The binder covers a patch of the plasmid stabilization system protein from Bacillota where a short strand lies beside helices. Aliphatic and aromatic side chains, including a tryptophan, share this surface with lysines, glutamates and an arginine.

Target sequence: MYQVKPKNINRFKHDFERLEKREREKVWQALKTLTEIPVPPNAICLEKNYYRLKIDNIRILYQILDEKIILIGAIVKRNENTYKNWKKYFK

The binder is a nanobody (VHH), which starts as: QVQLVESGGGLVQAGGSLRLSCAASGSISSLLSMGWYRQAPGKQRELVAAILLGDLTRYGDFVKGRFTISRGNAKNTVYLQMNSLSVEDTAVYYCAAPSLDFLFGPVDYWGQGTQVTVSS

Predicted structure:
Amino acid sequence: MYQVKPKNINRFKHDFERLEKREREKVWQALKTLTEIPVPPNAICLEKNYYRLKIDNIRILYQILDEKIILIGAIVKRNENTYKNWKKYFK
Amino acid sequence: QVQLVESGGGLVQAGGSLRLSCAASGSISSLLSMGWYRQAPGKQRELVAAILLGDLTRYGDFVKGRFTISRGNAKNTVYLQMNSLSVEDTAVYYCAAPSLDFLFGPVDYWGQGTQVTVSS
């Protein structure tokens, strides 16, 4: 199984807690699913080892590392600027 | 290291209520979730309730709406309100927390437990 951890815990808490409760349930379940299915059907590859997961209007930006570790870079809403600047969430 | 300290256990009549408390201390800044497990004599430890990030909650099937997990005003305290107790709820109740490194994983930290005894 893959292990899922935030790249930055404070950003993760902020991104997650600003979501509505219904959205938090969906995101939490999607993150849990990544432990078994690291590239599910609703994910797209942005660059080698970097992915964007789509949940309604929410996007989860994540990186797959060696040794079955998934880093969560950010949880954001759909917009064009997120797409252009996604690498900043993994620095 | 994380230390978990339970309180609020005791003897209660069937149909009664108890409120358990758990205080976490130590290196808790990354602690995202906490929960309660119980173990009756001769049985395996089982999940009672968990509170996750964003106040999402999970309950064991046997709870059937009788118990409620919540956080205190200080984020390092968790409560379990237990209502409509029956003799089958007699057990040692343990506060629990998962590994701090990953969002999903086994429980790494256990309290010492608090006894709950329900008399008929």
């Amino acid at each position: 199984m893959y292990q899922v951890k935030p790249k930055n815990i404070n950003r993760f808490k902020h991104d997650f807690e600003r979501l509505e409760k219904r959205e938090r349930e969906k995101v939490w379940q999607a993150l849990k699913t990544l432990t078994e299915i690291p590239v599910p059907p609703n994910a797209i590859c942005l660059e080698k080892n970097y992915y964007r997961l789509k949940i309604d209007n929410i996007r989860i930006l994540y990186q797959i590392l060696d040794e079955k570790i998934i880093l969560i870079g950010a949880i954001v809403k759909r917009n064009e600027n997120t797409y252009k600047n996604w690498k900043k969430y993994f620095k | 290291q994380v230390q978990l300290v339970e309180s609020g256990g005791g003897l209660v009549q069937a149909g009664g209520s108890l409120r358990l408390s758990c205080a976490a201390s130590g290196s808790i800044s990354s602690l995202l979730s906490m929960g309660w497990y119980r173990q009756a004599p001769g049985k395996q430890r089982e999940l009672v309730a968990a509170i996750l990030l964003g106040d999402l909650t999970r309950y064991g099937d046997f709870v059937k709406g009788r118990f409620t997990i919540s956080r205190g005003n200080a984020k390092n305290t968790v409560y379990l309100q237990m209502n409509s107790l029956s003799v089958e709820d007699t057990a040692v109740y343990y506060c629990a927390a998962p590994s701090l490194d990953f969002l999903f994983g086994p429980v790494d930290y256990w309290g010492q437990g608090t006894q709950v005894t329900v008399s008929s």

All structures and outcomes here are computed predictions, and none has been measured. Numbering is sequential along each chain and follows no antibody scheme.

At the start, the binder's CDR1 loop meets target Ile9 and Lys13, and CDR2 lies along the helical surface from Phe12 to Trp28. CDR3 contacts the target strand from Gln3 to Pro6 and reaches across to Trp28, Leu31, Lys32 and Thr35. Each variant is made from the current lead, and its mutations carry forward only if it takes over that role.

## Variant 1: position 53

The binder receives isoleucine in place of Leu53, which rests against target Phe12, Lys13, Phe16 and Glu17. Predicted affinity increases, making this the current lead. Isoleucine keeps those neighbors and adds target Trp28, so its branching may fit the aromatic surface more closely.

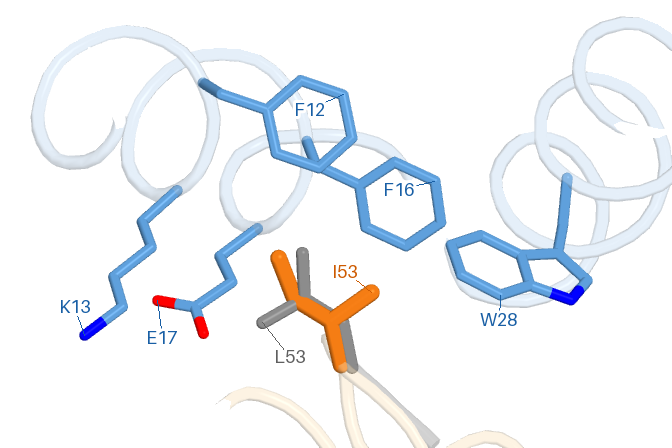
Isoleucine (orange) in place of Leu53 (gray), with target Phe12, Lys13, Phe16, Glu17 and Trp28 in blue. In every panel, a dashed line is a polar contact in that particular model; the text follows the consensus of the predictions, so the two can differ.

## Variant 2: positions 56, 102 and 103

This variant has valine in place of Leu56 and tyrosine in place of both Phe102 and Leu103. On the target, Leu56 touches Phe16, Arg24, Glu25 and Trp28; Phe102 touches Gln3 and Lys5; and Leu103 touches Val4, Pro6 and Phe12. Predicted affinity is about the same, and the current lead stands. Val56 gives up target Phe16 and Glu25, while Tyr103 trades Pro6 for Phe16, Trp28 and Leu31. Gains and losses may cancel.

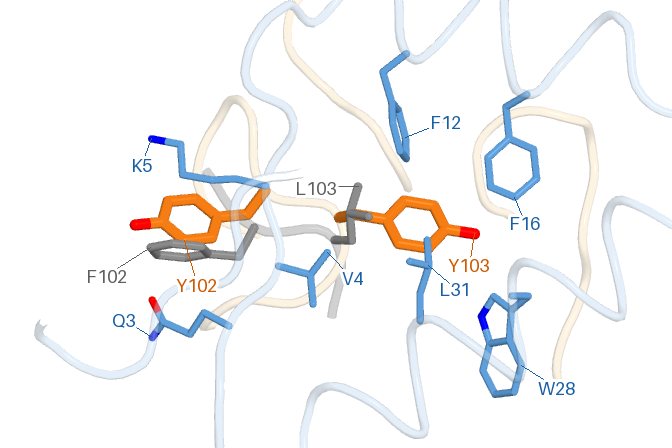
Tyrosines in place of Phe102 and Leu103, with target Gln3, Val4, Phe12 and Trp28.

## Variant 3: position 104

Tyrosine goes in place of binder Phe104, which sits among target Val4, Trp28, Leu31, Lys32 and Thr35. The mutation is predicted to impair binding severely. Tyrosine retains these contacts and hydrogen-bonds to Trp28, but that probably fails to repay the cost of moving its hydroxyl from water into a largely nonpolar pocket.

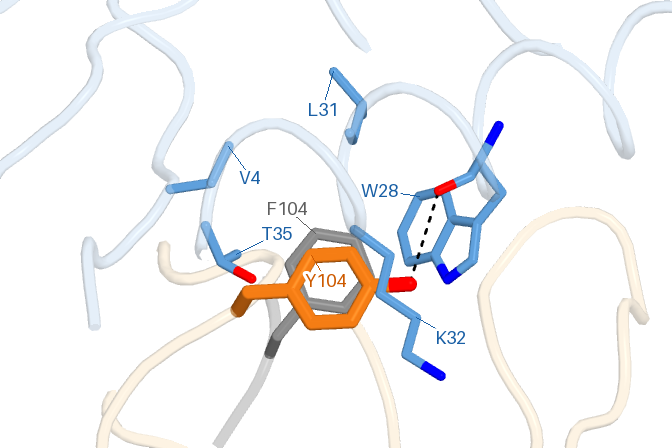
Tyrosine in place of Phe104, with target Val4, Trp28, Leu31, Lys32 and Thr35.

## Variant 4: position 54

Here methionine stands in place of binder Gly54, whose backbone hydrogen-bonds to target Arg24. Predicted affinity decreases sharply. The new side chain touches target Phe16, Glu17 and Arg24, but the backbone bond disappears. Glycine may allow a close approach that a bulky residue prevents.

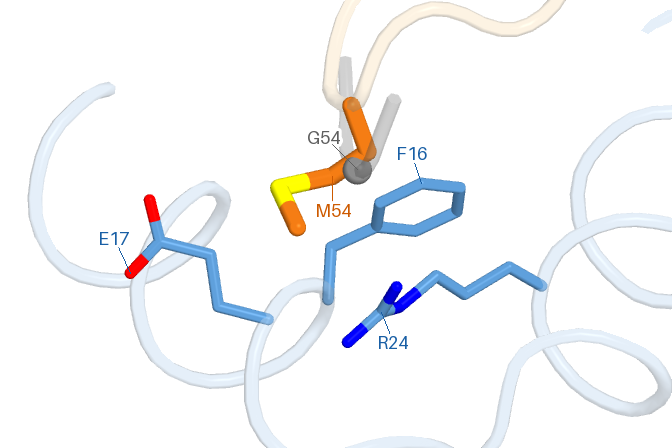
Methionine in place of Gly54, with target Phe16, Glu17 and Arg24.

## Variant 5: position 102

The mutation is aspartate in place of binder Phe102, whose ring lies against target Gln3 and Lys5. It is predicted to improve binding and joins Ile53 in the current lead. Aspartate keeps only the Gln3 contact. A small acid may suit this polar edge near a lysine, although no salt bridge appears.

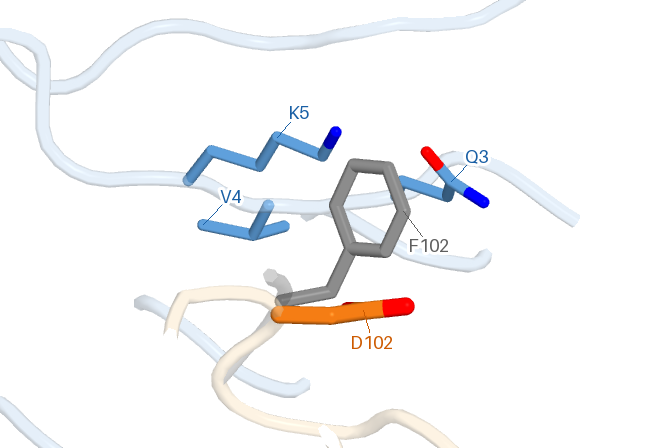
Aspartate in place of Phe102, with target Gln3, Val4 and Lys5.

## Variant 6: positions 52, 101 and 103

The binder takes asparagine in place of Leu52, glutamate in place of Asp101 and isoleucine in place of Leu103. Both leucines touch target Trp28, Leu103 also meets Val4, Pro6 and Phe12, and Asp101 grazes the strand. A large decrease in predicted affinity follows. The mutated positions largely keep their partners, but binder Ile53 loses target Glu17 and Trp28, and binder Leu56 loses Phe16. Disturbed CDR2 packing may be responsible, though no single mutation can be blamed.

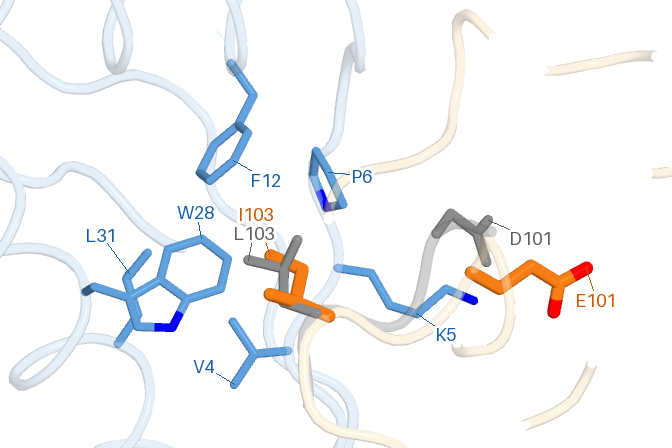
Isoleucine in place of Leu103 and glutamate in place of Asp101, with target Val4, Lys5, Pro6 and Phe12.

## Variant 7: positions 53, 58 and 102

This variant combines threonine in place of Ile53, leucine in place of Arg58 and serine in place of Asp102. Ile53 spans the target's helical aromatics, Arg58 forms a salt bridge with target Glu25, and Asp102 touches target Gln3. Predicted affinity decreases greatly. The binder shifts, Thr53 retains only target Lys13, and the salt bridge goes. New hydrogen bonds to Lys13 and Gln3 apparently cannot compensate.

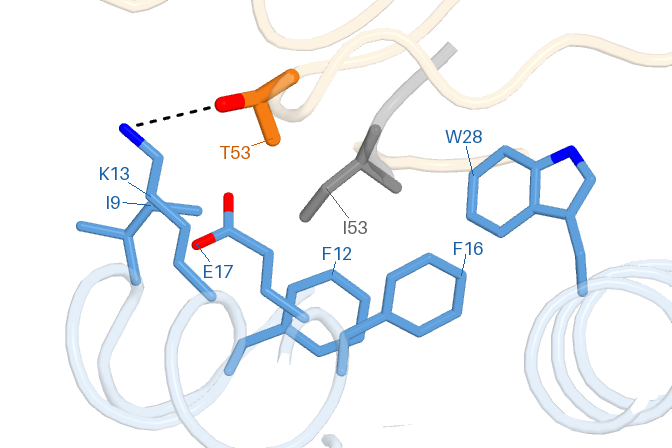
Threonine in place of Ile53, with target Phe12, Lys13, Phe16 and Trp28.

## Variant 8: position 101

Asparagine goes in place of binder Asp101, which only brushes target Val4, Lys5 and Pro6. Predicted affinity hardly moves, so aspartate stays. Asparagine is just as loosely engaged, suggesting that this charge contributes little.

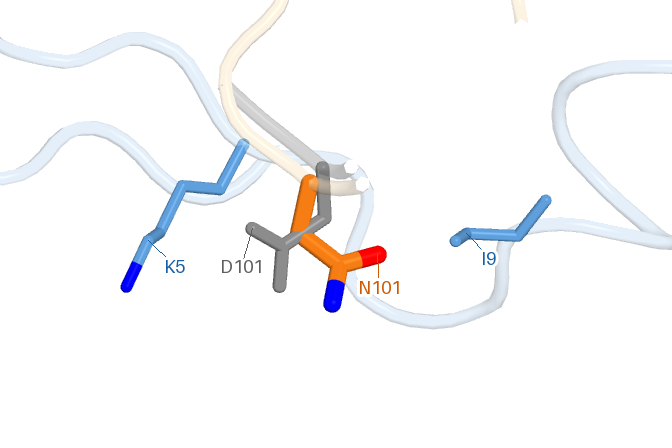
Asparagine in place of Asp101, with target Lys5 and Ile9.

## Variant 9: position 56

The binder carries arginine in place of Leu56, which nestles among target Phe16, Arg24, Glu25 and Trp28. This is predicted to impair binding greatly. Arginine loses Phe16 and Arg24 and pairs with Glu25, while binder Arg58 loses its own bridge to that residue. The likely net effect is less nonpolar packing with no extra charge pair.

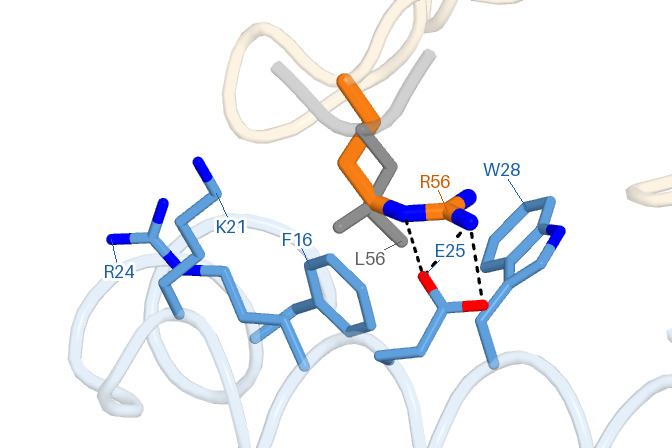
Arginine in place of Leu56, with target Phe16, Arg24, Glu25 and Trp28.

## Variant 10: position 54

Phenylalanine comes in place of binder Gly54, the backbone partner of target Arg24. Predicted affinity decreases. The ring touches target Glu17, and binder Asp55 gains a salt bridge to Arg24, but the backbone hydrogen bond is lost. As with methionine, bulk seems to disturb the loop's fit.

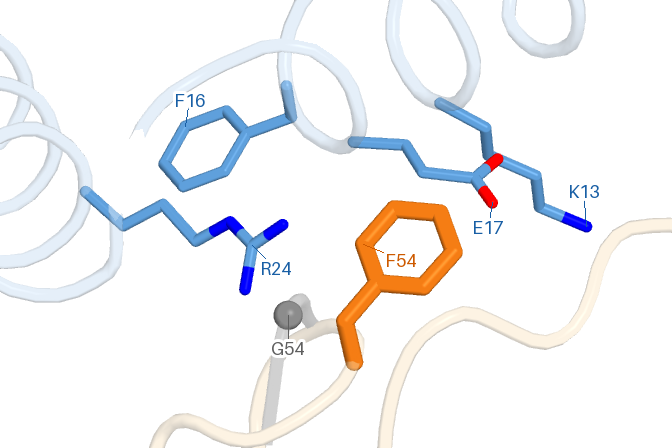
Phenylalanine in place of Gly54, with target Phe16, Glu17 and Arg24.

## Variant 11: position 104

Tyrosine in place of binder Phe104 returns, now alongside Asp102. The original ring occupies the pocket between target Val4 and the helix bearing Trp28. Predicted affinity again decreases steeply. Tyrosine hydrogen-bonds to the backbone of target Trp28 and Lys32, yet burying its hydroxyl probably costs more than these bonds return.

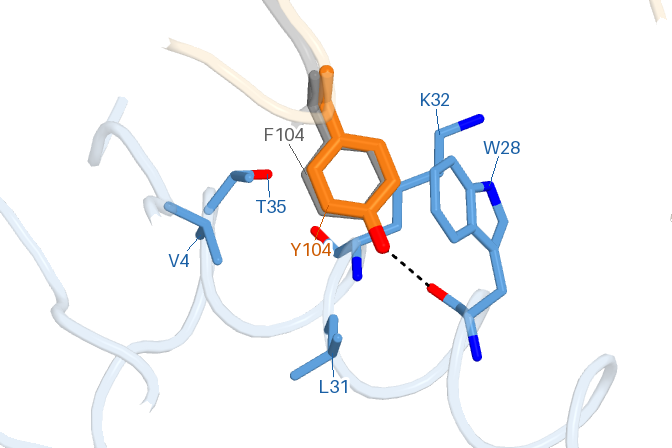
Tyrosine in place of Phe104, with target Val4, Trp28, Leu31 and Lys32.

## Variant 12: positions 53, 56 and 58

The mutations are leucine in place of Ile53 and asparagine in place of both Leu56 and Arg58. Ile53 and Leu56 share target Phe16 and Trp28, and Arg58 pairs with target Glu25. Together the changes are predicted to impair binding severely. Leu53 misses Trp28, Asn56 has only a hydrogen bond to target Arg24, and Asn58 finds no lasting partner. Lost packing and the lost salt bridge plausibly both contribute.

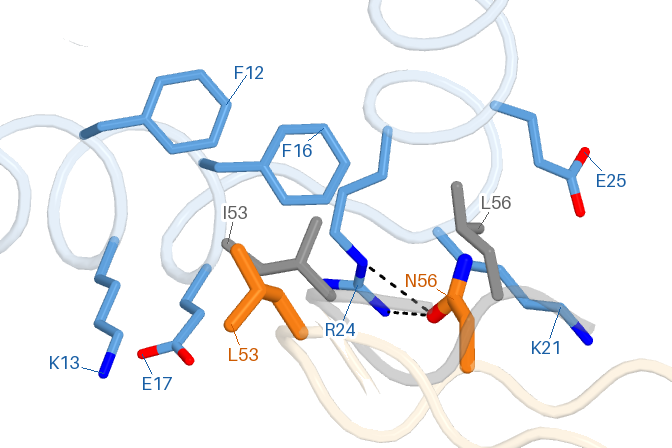
Leucine in place of Ile53 and asparagine in place of Leu56, with target Phe12, Phe16, Arg24 and Glu25.

## Variant 13: position 30

Aspartate stands in place of binder Ser30, which touches target Ile9. Predicted affinity is essentially unchanged, and serine stays. Aspartate keeps the contact, and its charge seems to find no partner.

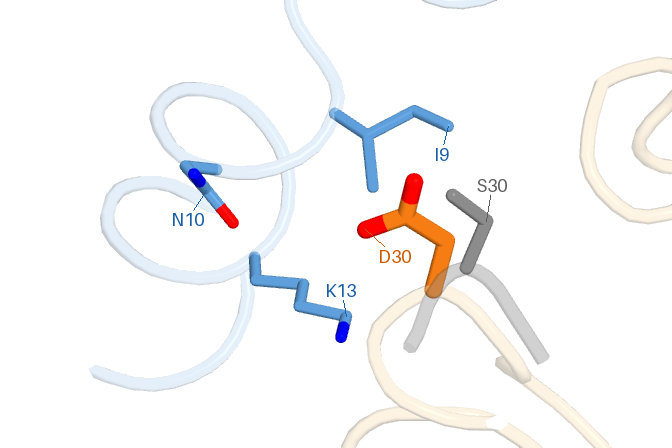
Aspartate in place of Ser30, with target Ile9, Asn10 and Lys13.

## Variant 14: position 104

The binder receives tryptophan in place of Phe104, the ring surrounded by target Val4, Trp28, Leu31, Lys32 and Thr35. The result is a large decrease in predicted affinity. Tryptophan touches the same residues, so contacts alone do not explain it. The larger ring may fit poorly.

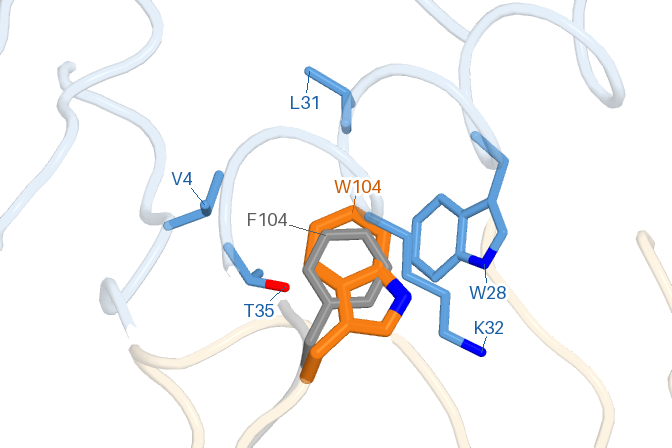
Tryptophan in place of Phe104, with target Val4, Trp28, Leu31 and Thr35.

## Variant 15: position 58

Valine goes in place of binder Arg58, the salt-bridge partner of target Glu25. Predicted affinity decreases sharply. Short and uncharged, valine makes no lasting contact with the target. Nothing else changes, which points to the salt bridge as an important contributor.

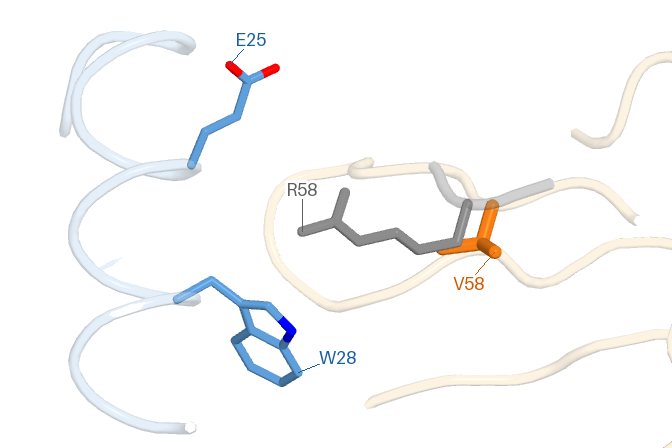
Valine in place of Arg58, with target Glu25 and Trp28.

## Variant 16: positions 30, 53 and 98

This variant has arginine in place of Ser30, leucine in place of Ile53 and lysine in place of Pro98. Ser30 touches target Ile9, Ile53 lies across the helical aromatics, and Pro98 has no consistent target partner. The combination is predicted to improve binding and becomes the current lead.

Arg30 only skims Ile9, Leu53 loses target Trp28, and Lys98 makes no lasting contact. Elsewhere, binder Leu32 leaves target Ile9, Phe12 and Lys13 for Trp28, while binder Leu100 gains Ile9 and Phe12. This repacking may explain the gain, but it cannot be assigned to one mutation.

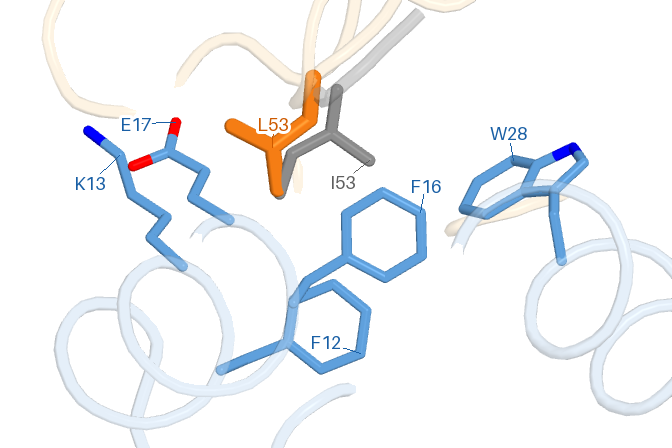
Leucine in place of Ile53, with target Phe12, Lys13, Phe16, Glu17 and Trp28.

## Variant 17: positions 52, 58 and 101

The binder takes phenylalanine in place of both Leu52 and Asp101, and histidine in place of Arg58. Leu52 touches target Trp28, Asp101 grazes the strand and target Ile9, and Arg58 pairs with target Glu25. Predicted affinity decreases. Phe52 keeps Trp28 and Phe101 settles against Ile9, but His58 forms no salt bridge. That loss is a plausible cause, though it is not isolated here.

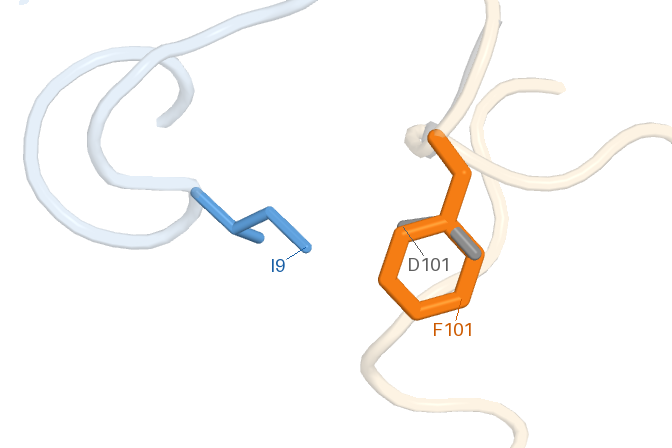
Phenylalanine in place of Asp101, with target Ile9.

## Variant 18: positions 55, 101 and 104

Here the binder has asparagine in place of Asp55, glutamine in place of Asp101 and tryptophan in place of Phe104. Asp55 brushes target Lys21, Asp101 skims the strand, and Phe104 fills its pocket. The set is predicted to impair binding. Asn55 and Gln101 engage little or not at all, and Trp104 loses target Leu31. Given its effect alone, tryptophan is the likeliest cause.

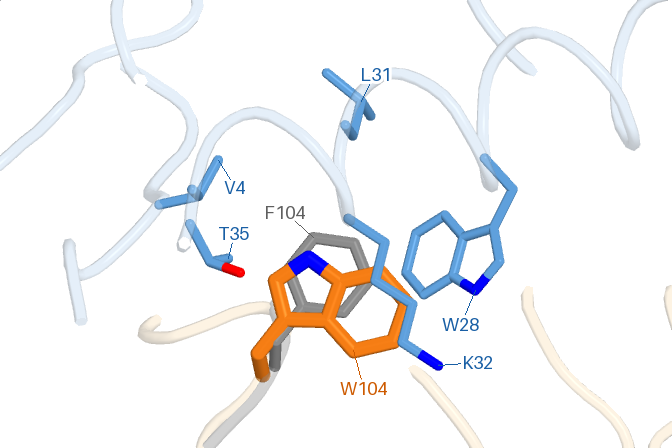
Tryptophan in place of Phe104, with target Val4, Trp28, Leu31 and Lys32.

## Variant 19: position 30

Leucine comes in place of binder Arg30, which lightly touches target Ile9. Predicted affinity holds about level, and arginine stays. Leucine rests more firmly on Ile9, and binder Asp101 gains a backbone hydrogen bond to target Lys5, but these peripheral contacts appear to add little.

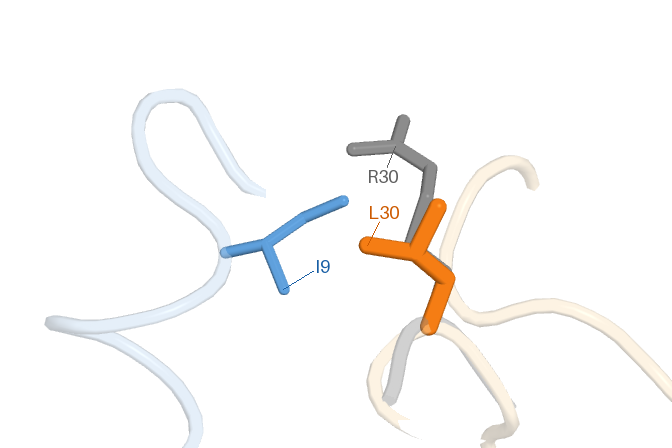
Leucine in place of Arg30, with target Ile9.

## The final design and its interface

The best design overall is variant 16: QVQLVESGGGLVQAGGSLRLSCAASGSISRLLSMGWYRQAPGKQRELVAAILLGDLTRYGDFVKGRFTISRGNAKNTVYLQMNSLSVEDTAVYYCAAKSLDDLFGPVDYWGQGTQVTVSS

It carries arginine in place of Ser30, lysine in place of Pro98 and aspartate in place of Phe102, with position 53 back at leucine. Its predicted affinity is far above that of the starting design, and its interface is modelled with confidence.

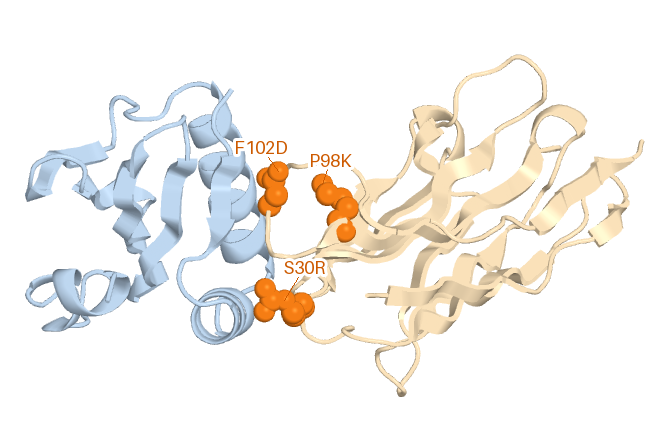
The final complex, with the target pale blue, the binder pale orange and the side chains that differ from the start as orange spheres.

The predictions favor a binder that covers target Phe12, Phe16 and Trp28 with nonpolar side chains. Binder leucines 32, 52, 53, 56, 100 and 103 provide this cover, and isoleucine also serves at 53. The backbone of Leu103 pairs with that of target Val4. Beside it, position 104 favors phenylalanine over both tyrosine and tryptophan.

Around this core, the predictions favor binder Arg58 for its salt bridge to target Glu25, Gly54 for its backbone bond to target Arg24, and aspartate over phenylalanine at 102, where it finally hydrogen-bonds to target Gln3. Binder positions 30 and 101 tolerate the single mutations tried.

The changes to avoid, by these predictions, are a hydroxyl or a larger ring at binder position 104, bulk at 54, arginine at 56 and loss of the arginine at 58. Polar residues at 52, 53 and 56 also look unfavorable, though the evidence for asparagine and threonine comes only from combined mutations. On this surface, a new hydrogen bond is not expected to make up for disturbed nonpolar packing.